# Interface mutations in a minibinder against the molybdopterin synthase sulfur carrier subunit

Target, the molybdopterin synthase sulfur carrier subunit from the Terrabacteria group: MSKNKTMPIIRIPTPLRPYVNGQGEVPVQGKTVAEVMQDLVTQFPSLRPHLYNSEGQLRPFVNLFLGADNVKELQGLETPLNETDTLILIPSIAGG

Starting minibinder, 85 residues in four helices: NVIEEHTKYPANLSDDEMMVYWIILIILYEKGGEVTLENAEKYLDEVYNRVKRRLKMIGKNIPVTKEMVLRYMRSILRYFEALRQ

Predicted starting complex, target first:
């Protein structure tokens, strides 16, 4: 009961914000990275082809971070999340 | 449904093609609505050059033509117009 938020957040990179009603952070439901990413594209179906290929696989240039850690260095899509976590979506083309 | 139709086209792109599409998306977003379906060809040379520069900066050797760039620009711009409806 001492926590300030009740669900994890996905931080949306600026050029994708039109697809999520201008939001910089989207509250999501799920207990793993896979689940929250699926909830994101269920809430905002126009994001799906930007993030997933036609086979339903996350595109390899889409990177997901918890703090300083790329989730590929953790448990990948099965990485667990809690109510205070922020998952940061960073395409690898953004940094050069 | 117009939104579904536009999202369907990006879903058929390879990962390399979607990277190019994303670069164009960023460019058009930064221009703040200056580029429209009606004036897209006016911006083609600028966008094409910026795409090639960005690909070089990120170390990707993806073949890009002006025809591809214009096609992607129009796909994005149709989508932006559909969202405003």
């Amino acid at each position: 009961m001492s926590k300030n938020k009740t669900m994890p957040i996905i931080r949306i990179p600026t050029p994708l914000r039109p697809y999520v009603n201008g939001q910089g952070e989207v509250p999501v439901q799920g207990k793993t990275v896979a689940e929250v990413m699926q909830d994101l594209v269920t809430q905002f179906p126009s994001l799906r082809p930007h993030l997933y290929n036609s086979e339903g696989q996350l595109r390899p240039f889409v990177n997901l971070f918890l703090g300083a850690d790329n989730v590929k260095e953790l448990q990948g899509l099965e990485t667990p999340l809690n109510e205070t976590d922020t998952l940061i979506l960073i395409p690898s083309i953004a940094g050069g | 449904n117009v939104i579904e139709e536009h999202t369907k086209y990006p879903a058929n792109l390879s990962d390399d093609e979607m990277m190019v599409y994303w670069i164009i998306l960023i460019i058009l977003y930064e221009k703040g609505g200056e580029v429209t379906l009606e004036n897209a060809e006016k911006y083609l040379d600028e966008v094409y050059n910026r795409v090639k520069r960005r690909l070089k900066m990120i170390g990707k050797n993806i073949p890009v033509t002006k025809e591809m760039v214009l096609r992607y620009m129009r796909s994005i711009l149709r989508y932006f117009e559909a969202l405003r409806q």

The site on the target combined a largely nonpolar surface, including Pro15, Tyr19, Phe61 and Ile93, with Ser46, Pro49, His50 and the charged Arg59. The binder engaged it mainly through helix 2. All structures, and all effects on binding, were computed rather than measured. Each candidate was made from and compared with the best design so far, termed the parent sequence.

## 1. Y79F and L83V

In binder helix 4, Tyr79 lay against target Tyr19 and hydrogen-bonded to Ser46, while Leu83 grazed target Pro18 and Tyr19. With Y79F and L83V, predicted affinity rose sharply, and this candidate became the parent sequence. Phe79 lost the hydrogen bond but kept both neighbours and added target Pro18; Val83 only brushed that proline. A nonpolar ring may suit this patch, although neither mutation was tested alone.

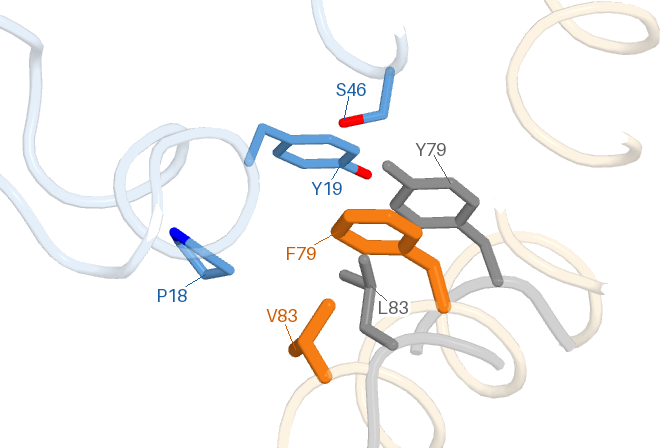
Y79F and L83V beside target Pro18, Tyr19 and Ser46, with old side chains gray, new ones orange and target residues blue. Here and below, any dashes link polar atoms that lie close in one sampled model; a bond that most other predictions lack is treated as absent in the text.

## 2. P10W and S14W

Tryptophan replaced both Pro10, which rested on target Pro49 from helix 1, and loop residue Ser14, whose backbone hydrogen-bonded to target Arg59. Computed binding went down steeply. No reliable pose emerged, so crowding by the large rings was only a possible explanation.

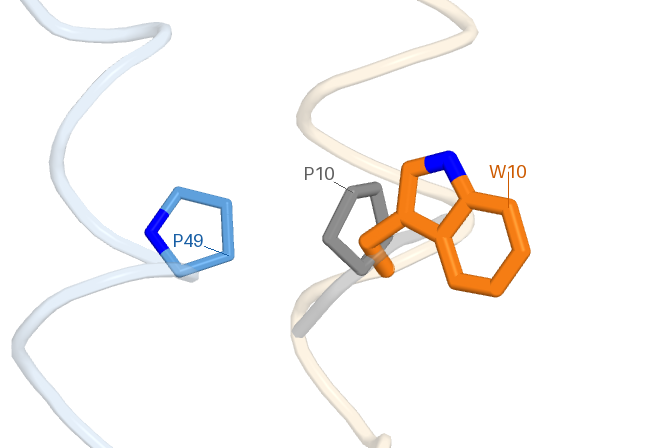
P10W beside target Pro49.

## 3. P10A

P10A placed alanine at the same contact with target Pro49. The candidate was a better predicted binder and became the parent sequence. Ala10 touched target Pro49 and His50, and binder Thr7 also reached Pro49, although Phe79 lost target Ser46. A small, helix-compatible residue probably let helix 1 settle more favourably.

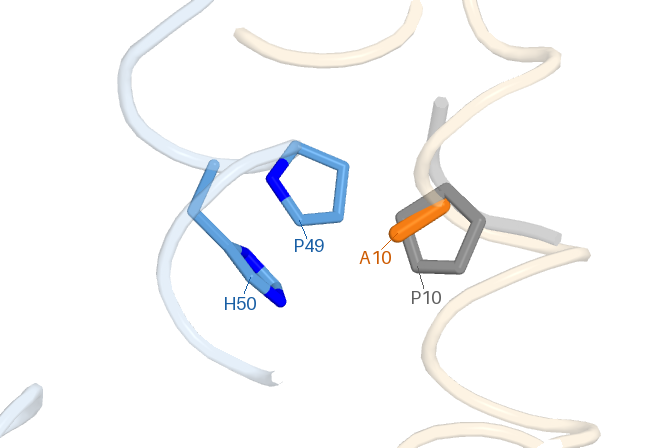
P10A with target Pro49 and His50.

## 4. M18F and M19V

These mutations altered helix 2, where Met18 contacted target His50, Arg59 and Phe61, and Met19 contacted target Phe61 and Ile93. Predicted binding was much weaker. Phe18 exchanged target Phe61 for Pro49, Val19 lost Ile93, and binder Ser14 lost its backbone bond to Arg59. Flexible methionines may fit here better than rigid or branched residues, but the two effects were not separated.

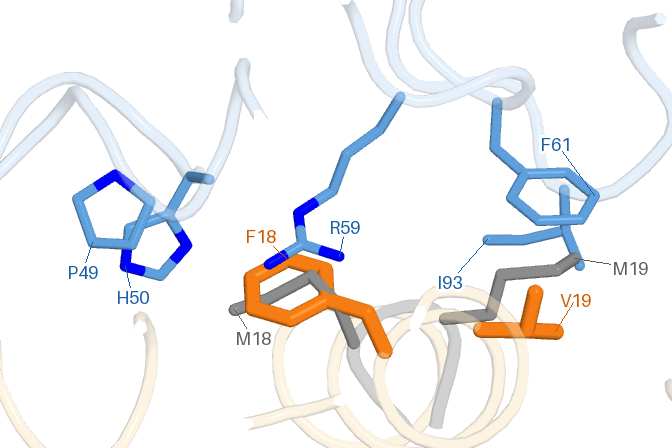
M18F and M19V among target Pro49, His50, Arg59, Phe61 and Ile93.

## 5. R54V and F79Y

Arg54 in helix 3, which hydrogen-bonded to the backbone of target Ile93, became valine, and Phe79, lying on target Pro18 and Tyr19, reverted to tyrosine. Predicted affinity fell. Val54 scarcely reached Ile93, while Tyr79 regained its hydrogen bond to target Ser46. That bond apparently did not offset the cost, which could have come from either mutation.

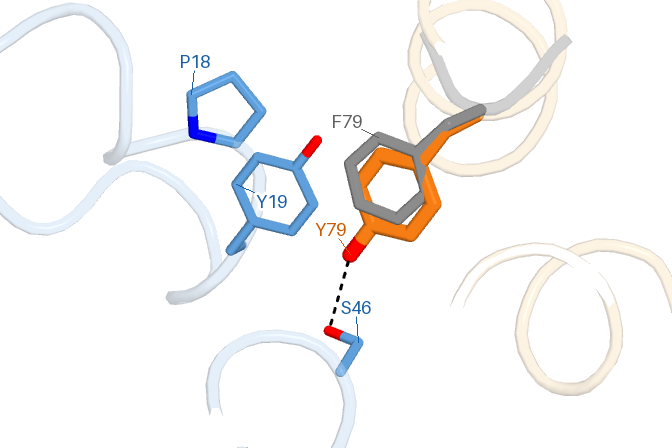
F79Y near target Pro18, Tyr19 and Ser46.

## 6. M18D

Aspartate replaced Met18, which had nestled against target His50, Arg59 and Phe61. This candidate was a far poorer predicted binder. It could not be placed with confidence, suggesting that a short, charged side chain was no substitute for methionine's packing, even near an arginine.

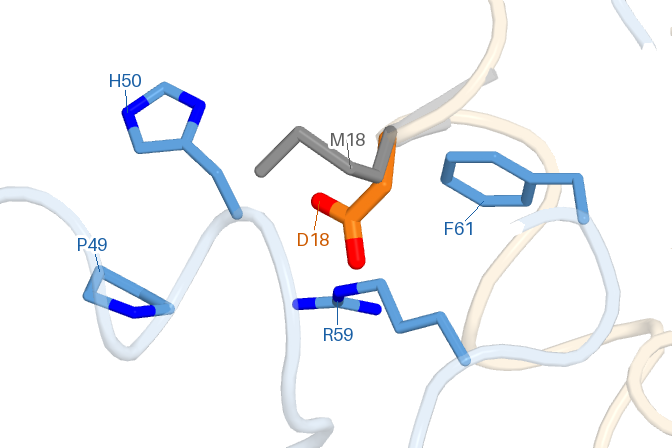
M18D laid onto the parent sequence's pose, with target Pro49, His50, Arg59 and Phe61.

## 7. D15Q and I26Y

In helix 2, Asp15 formed a salt bridge with target Arg59 and touched Pro60, while Ile26 sat on target Pro15. With D15Q and I26Y, computed binding went down. Both proline contacts survived, but the salt bridge disappeared, as did the bond from binder Ser14 to Arg59. Losing the charge was a plausible cause, though Tyr26 may have contributed.

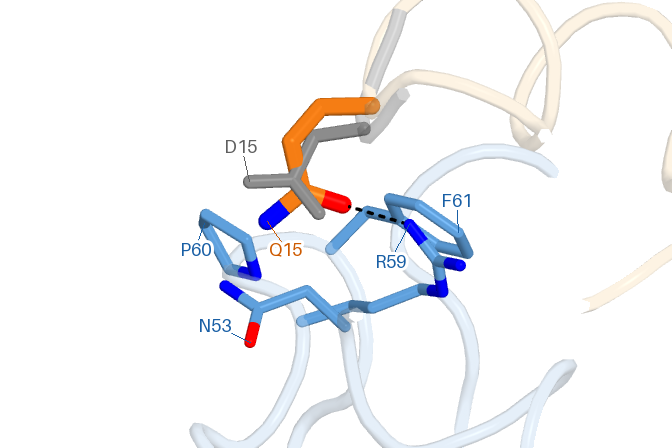
D15Q with target Asn53, Arg59, Pro60 and Phe61.

## 8. Y21V and Y29T

Two helix 2 tyrosines gave way to smaller residues: Tyr21, against target His50, and Tyr29, against target Thr14, Pro15 and Pro18. Predicted binding was stronger, and both mutations entered the parent sequence. Val21 only skimmed His50 and Thr29 lost Pro18, but binder Trp22 gained target Val62 and Leu89, and Phe79 recovered target Ser46. Less bulk at one or both positions may have let the tryptophan seat more deeply.

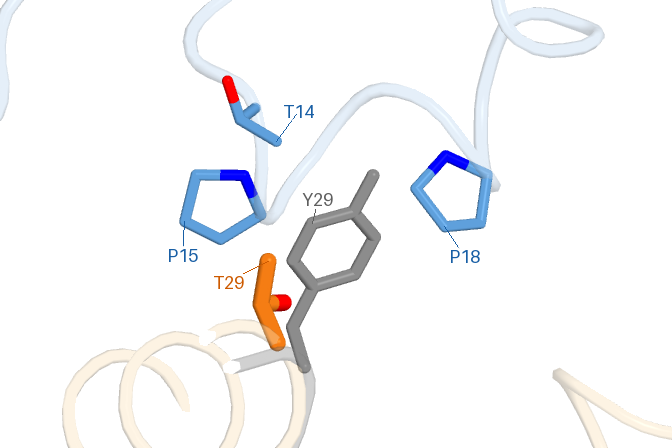
Y29T beside target Thr14, Pro15 and Pro18.

## 9. M18N

M18N put a neutral amide where methionine met target His50, Arg59 and Phe61. The mutation was expected to hurt binding. Asn18 hydrogen-bonded to His50 and Arg59, and binder His6 also bonded to His50, yet Trp22 lost target Val62 and Leu89. The new polar contacts seemingly did not repay the lost nonpolar packing.

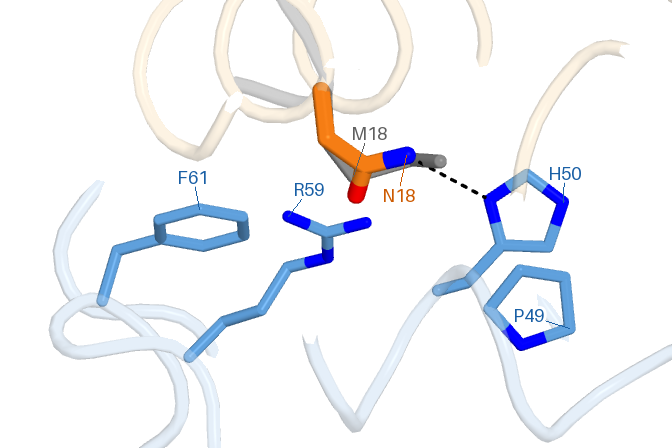
M18N among target Pro49, His50, Arg59 and Phe61.

## 10. D15Y and F79L

Tyrosine replaced Asp15, the partner of target Arg59, and leucine replaced Phe79, which contacted target Pro18, Tyr19 and Ser46. Predicted affinity fell greatly. The binder adopted another pose, with Tyr15 making no consistent contact and Leu79 lying on target Phe61, Ile93 and Ala94. Altering two separate anchors may have destabilized the original arrangement.

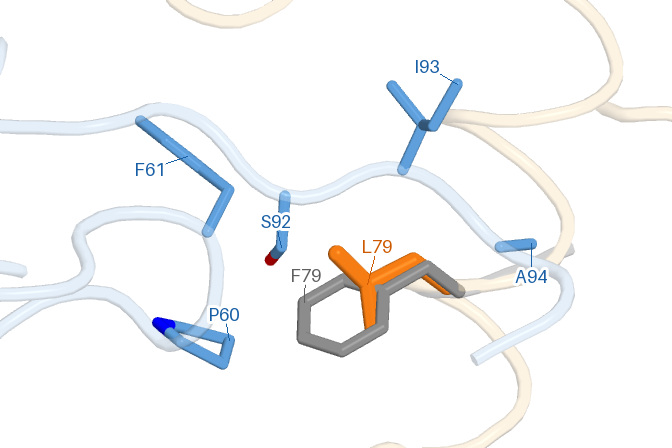
F79L near target Phe61, Ile93 and Ala94, with the old binder laid onto the new pose.

## 11. I23V and F79D

I23V shortened a helix 2 residue touching target Ile93, and F79D introduced a charge where the ring met target Pro18, Tyr19 and Ser46. The result was a much poorer predicted binder. In its altered pose, Val23 met target Pro15 and Asp79 met target Pro60 and Phe61. The cost of burying a carboxylate may explain the shift, though F79D was not isolated.

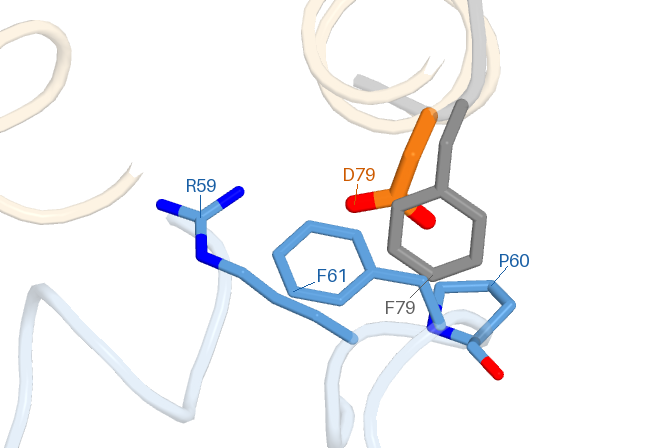
F79D near target Arg59, Pro60 and Phe61, with the old binder superimposed on the new pose.

## 12. A11S and R54M

Ala11 in helix 1, in glancing contact with target Pro49 and Ser54, became serine; binder Arg54, bonded to the target Ile93 backbone, became methionine. Computed binding was essentially unchanged, and the parent sequence was retained. Ser11 remained peripheral and Met54 merely grazed Ile93, suggesting that the arginine's hydrogen bond was dispensable.

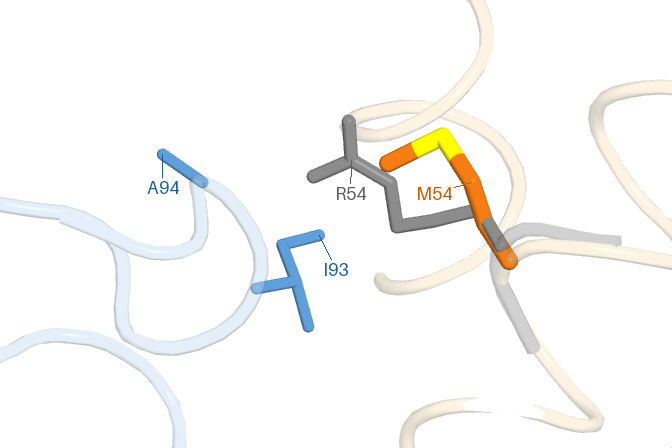
R54M beside target Ile93 and Ala94.

## 13. D15G

D15G removed the side chain that paired with target Arg59 and leaned on Pro60. Predicted binding was weaker. Gly15 hardly touched the target, and the backbone bonds from binder Leu13 and Ser14 to Arg59 vanished with the salt bridge. Aspartate probably held the arginine in place for the loop, although glycine may also have loosened helix 2.

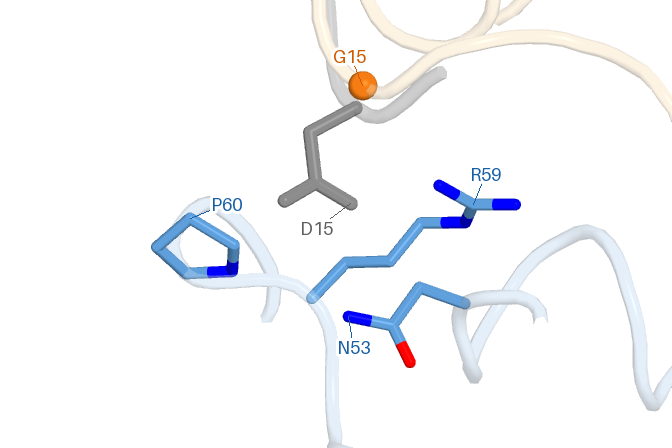
D15G with target Asn53, Arg59 and Pro60.

## 14. A10K

Lysine replaced Ala10, which sat against target Pro49. Computed binding went down markedly. The pose changed and Lys10 found no stable partner, consistent with this position having little room for a long, charged side chain.

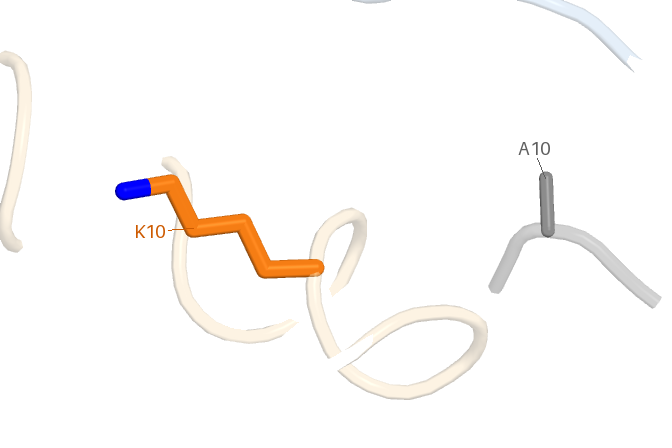
A10K, with the old binder laid onto the new pose and no target residue close enough to draw.

## 15. T7P and V83A

Thr7 in helix 1 contacted target Ser46 and Pro49, whereas Val83 only brushed target Pro18. Together, T7P and V83A were expected to hurt binding severely. The binder repositioned, leaving Pro7 without lasting contact and Ala83 on target Pro60. Proline, lacking a backbone amide hydrogen, may have distorted the helix, but V83A could not be excluded as a cause.

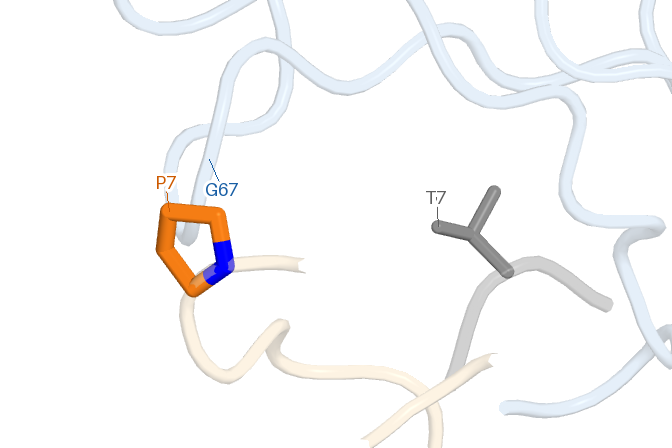
T7P near target Gly67, with the old binder overlaid on the new pose.

## 16. D15W and M19W

Tryptophans replaced Asp15, which engaged target Arg59 and Pro60, and Met19, which lay across target Phe61 and Ile93. Predicted affinity fell steeply. Without a trustworthy pose, the contacts offered no explanation, though lost charge and added bulk were both plausible.

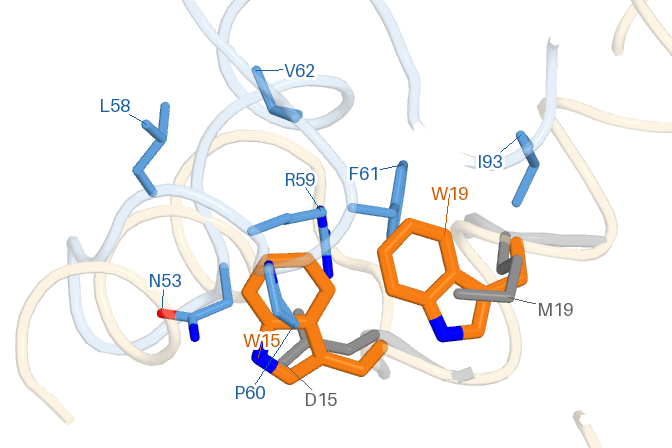
D15W and M19W laid onto the parent sequence's pose, near target Arg59, Pro60, Phe61 and Ile93.

## 17. M18Y and I26F

Aromatic residues replaced Met18, against target His50, Arg59 and Phe61, and Ile26, against target Pro15 and Ala94. Predicted binding was far weaker. Tyr18 hydrogen-bonded to His50 and Phe26 reached target Pro91 and Ile93, but binder Ser14, Trp22 and Leu25 lost target Arg59, Leu89 and Tyr19, respectively. One or both rings may have gained local contacts by displacing the surrounding interface.

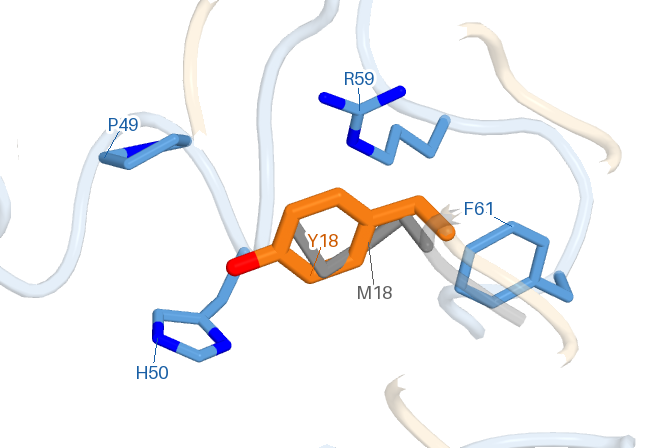
M18Y among target Pro49, His50, Arg59 and Phe61.

## The best design and the target's preferences

Candidate 8 was the best overall: NVIEEHTKYAANLSDDEMMVVWIILIILTEKGGEVTLENAEKYLDEVYNRVKRRLKMIGKNIPVTKEMVLRYMRSILRFFEAVRQ

Carrying P10A, Y21V, Y29T, Y79F and L83V, it was a far better predicted binder than the start, and its interface was modelled with confidence.

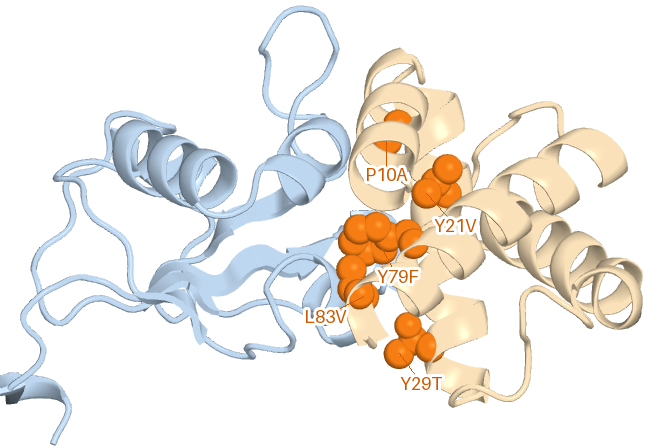
The final complex, with the target pale blue, the binder pale orange and side chains differing from the start as orange spheres.

The predictions favoured a nonpolar core on binder helix 2. Trp22, itself never mutated, lay among target Leu16, Leu51, Phe61, Val62, Leu89, Pro91 and Ile93 and hydrogen-bonded to the His50 backbone. Beside it, flexible Met18 was preferred to polar replacements, and acidic Asp15 paired with target Arg59. On the flanks, the predictions favoured a small alanine at binder position 10, against target Pro49, and phenylalanine at 79, against target Pro18 and Tyr19. Support for Phe79 came only from paired mutations, as did that for smaller residues at 21, 29 and 83 and for retaining Met19, Ile23 and Ile26. Binder positions 11 and 54 tolerated serine and methionine together.

The predictions argued against removing the acid at binder position 15, enlarging residue 10, or placing aspartate at 18. With less certain attribution, they also disfavoured aspartate at 79, proline at 7, and aromatic bulk at 18, 19 or 26. Overall, they rewarded well-fitted nonpolar packing over additional hydrogen bonds.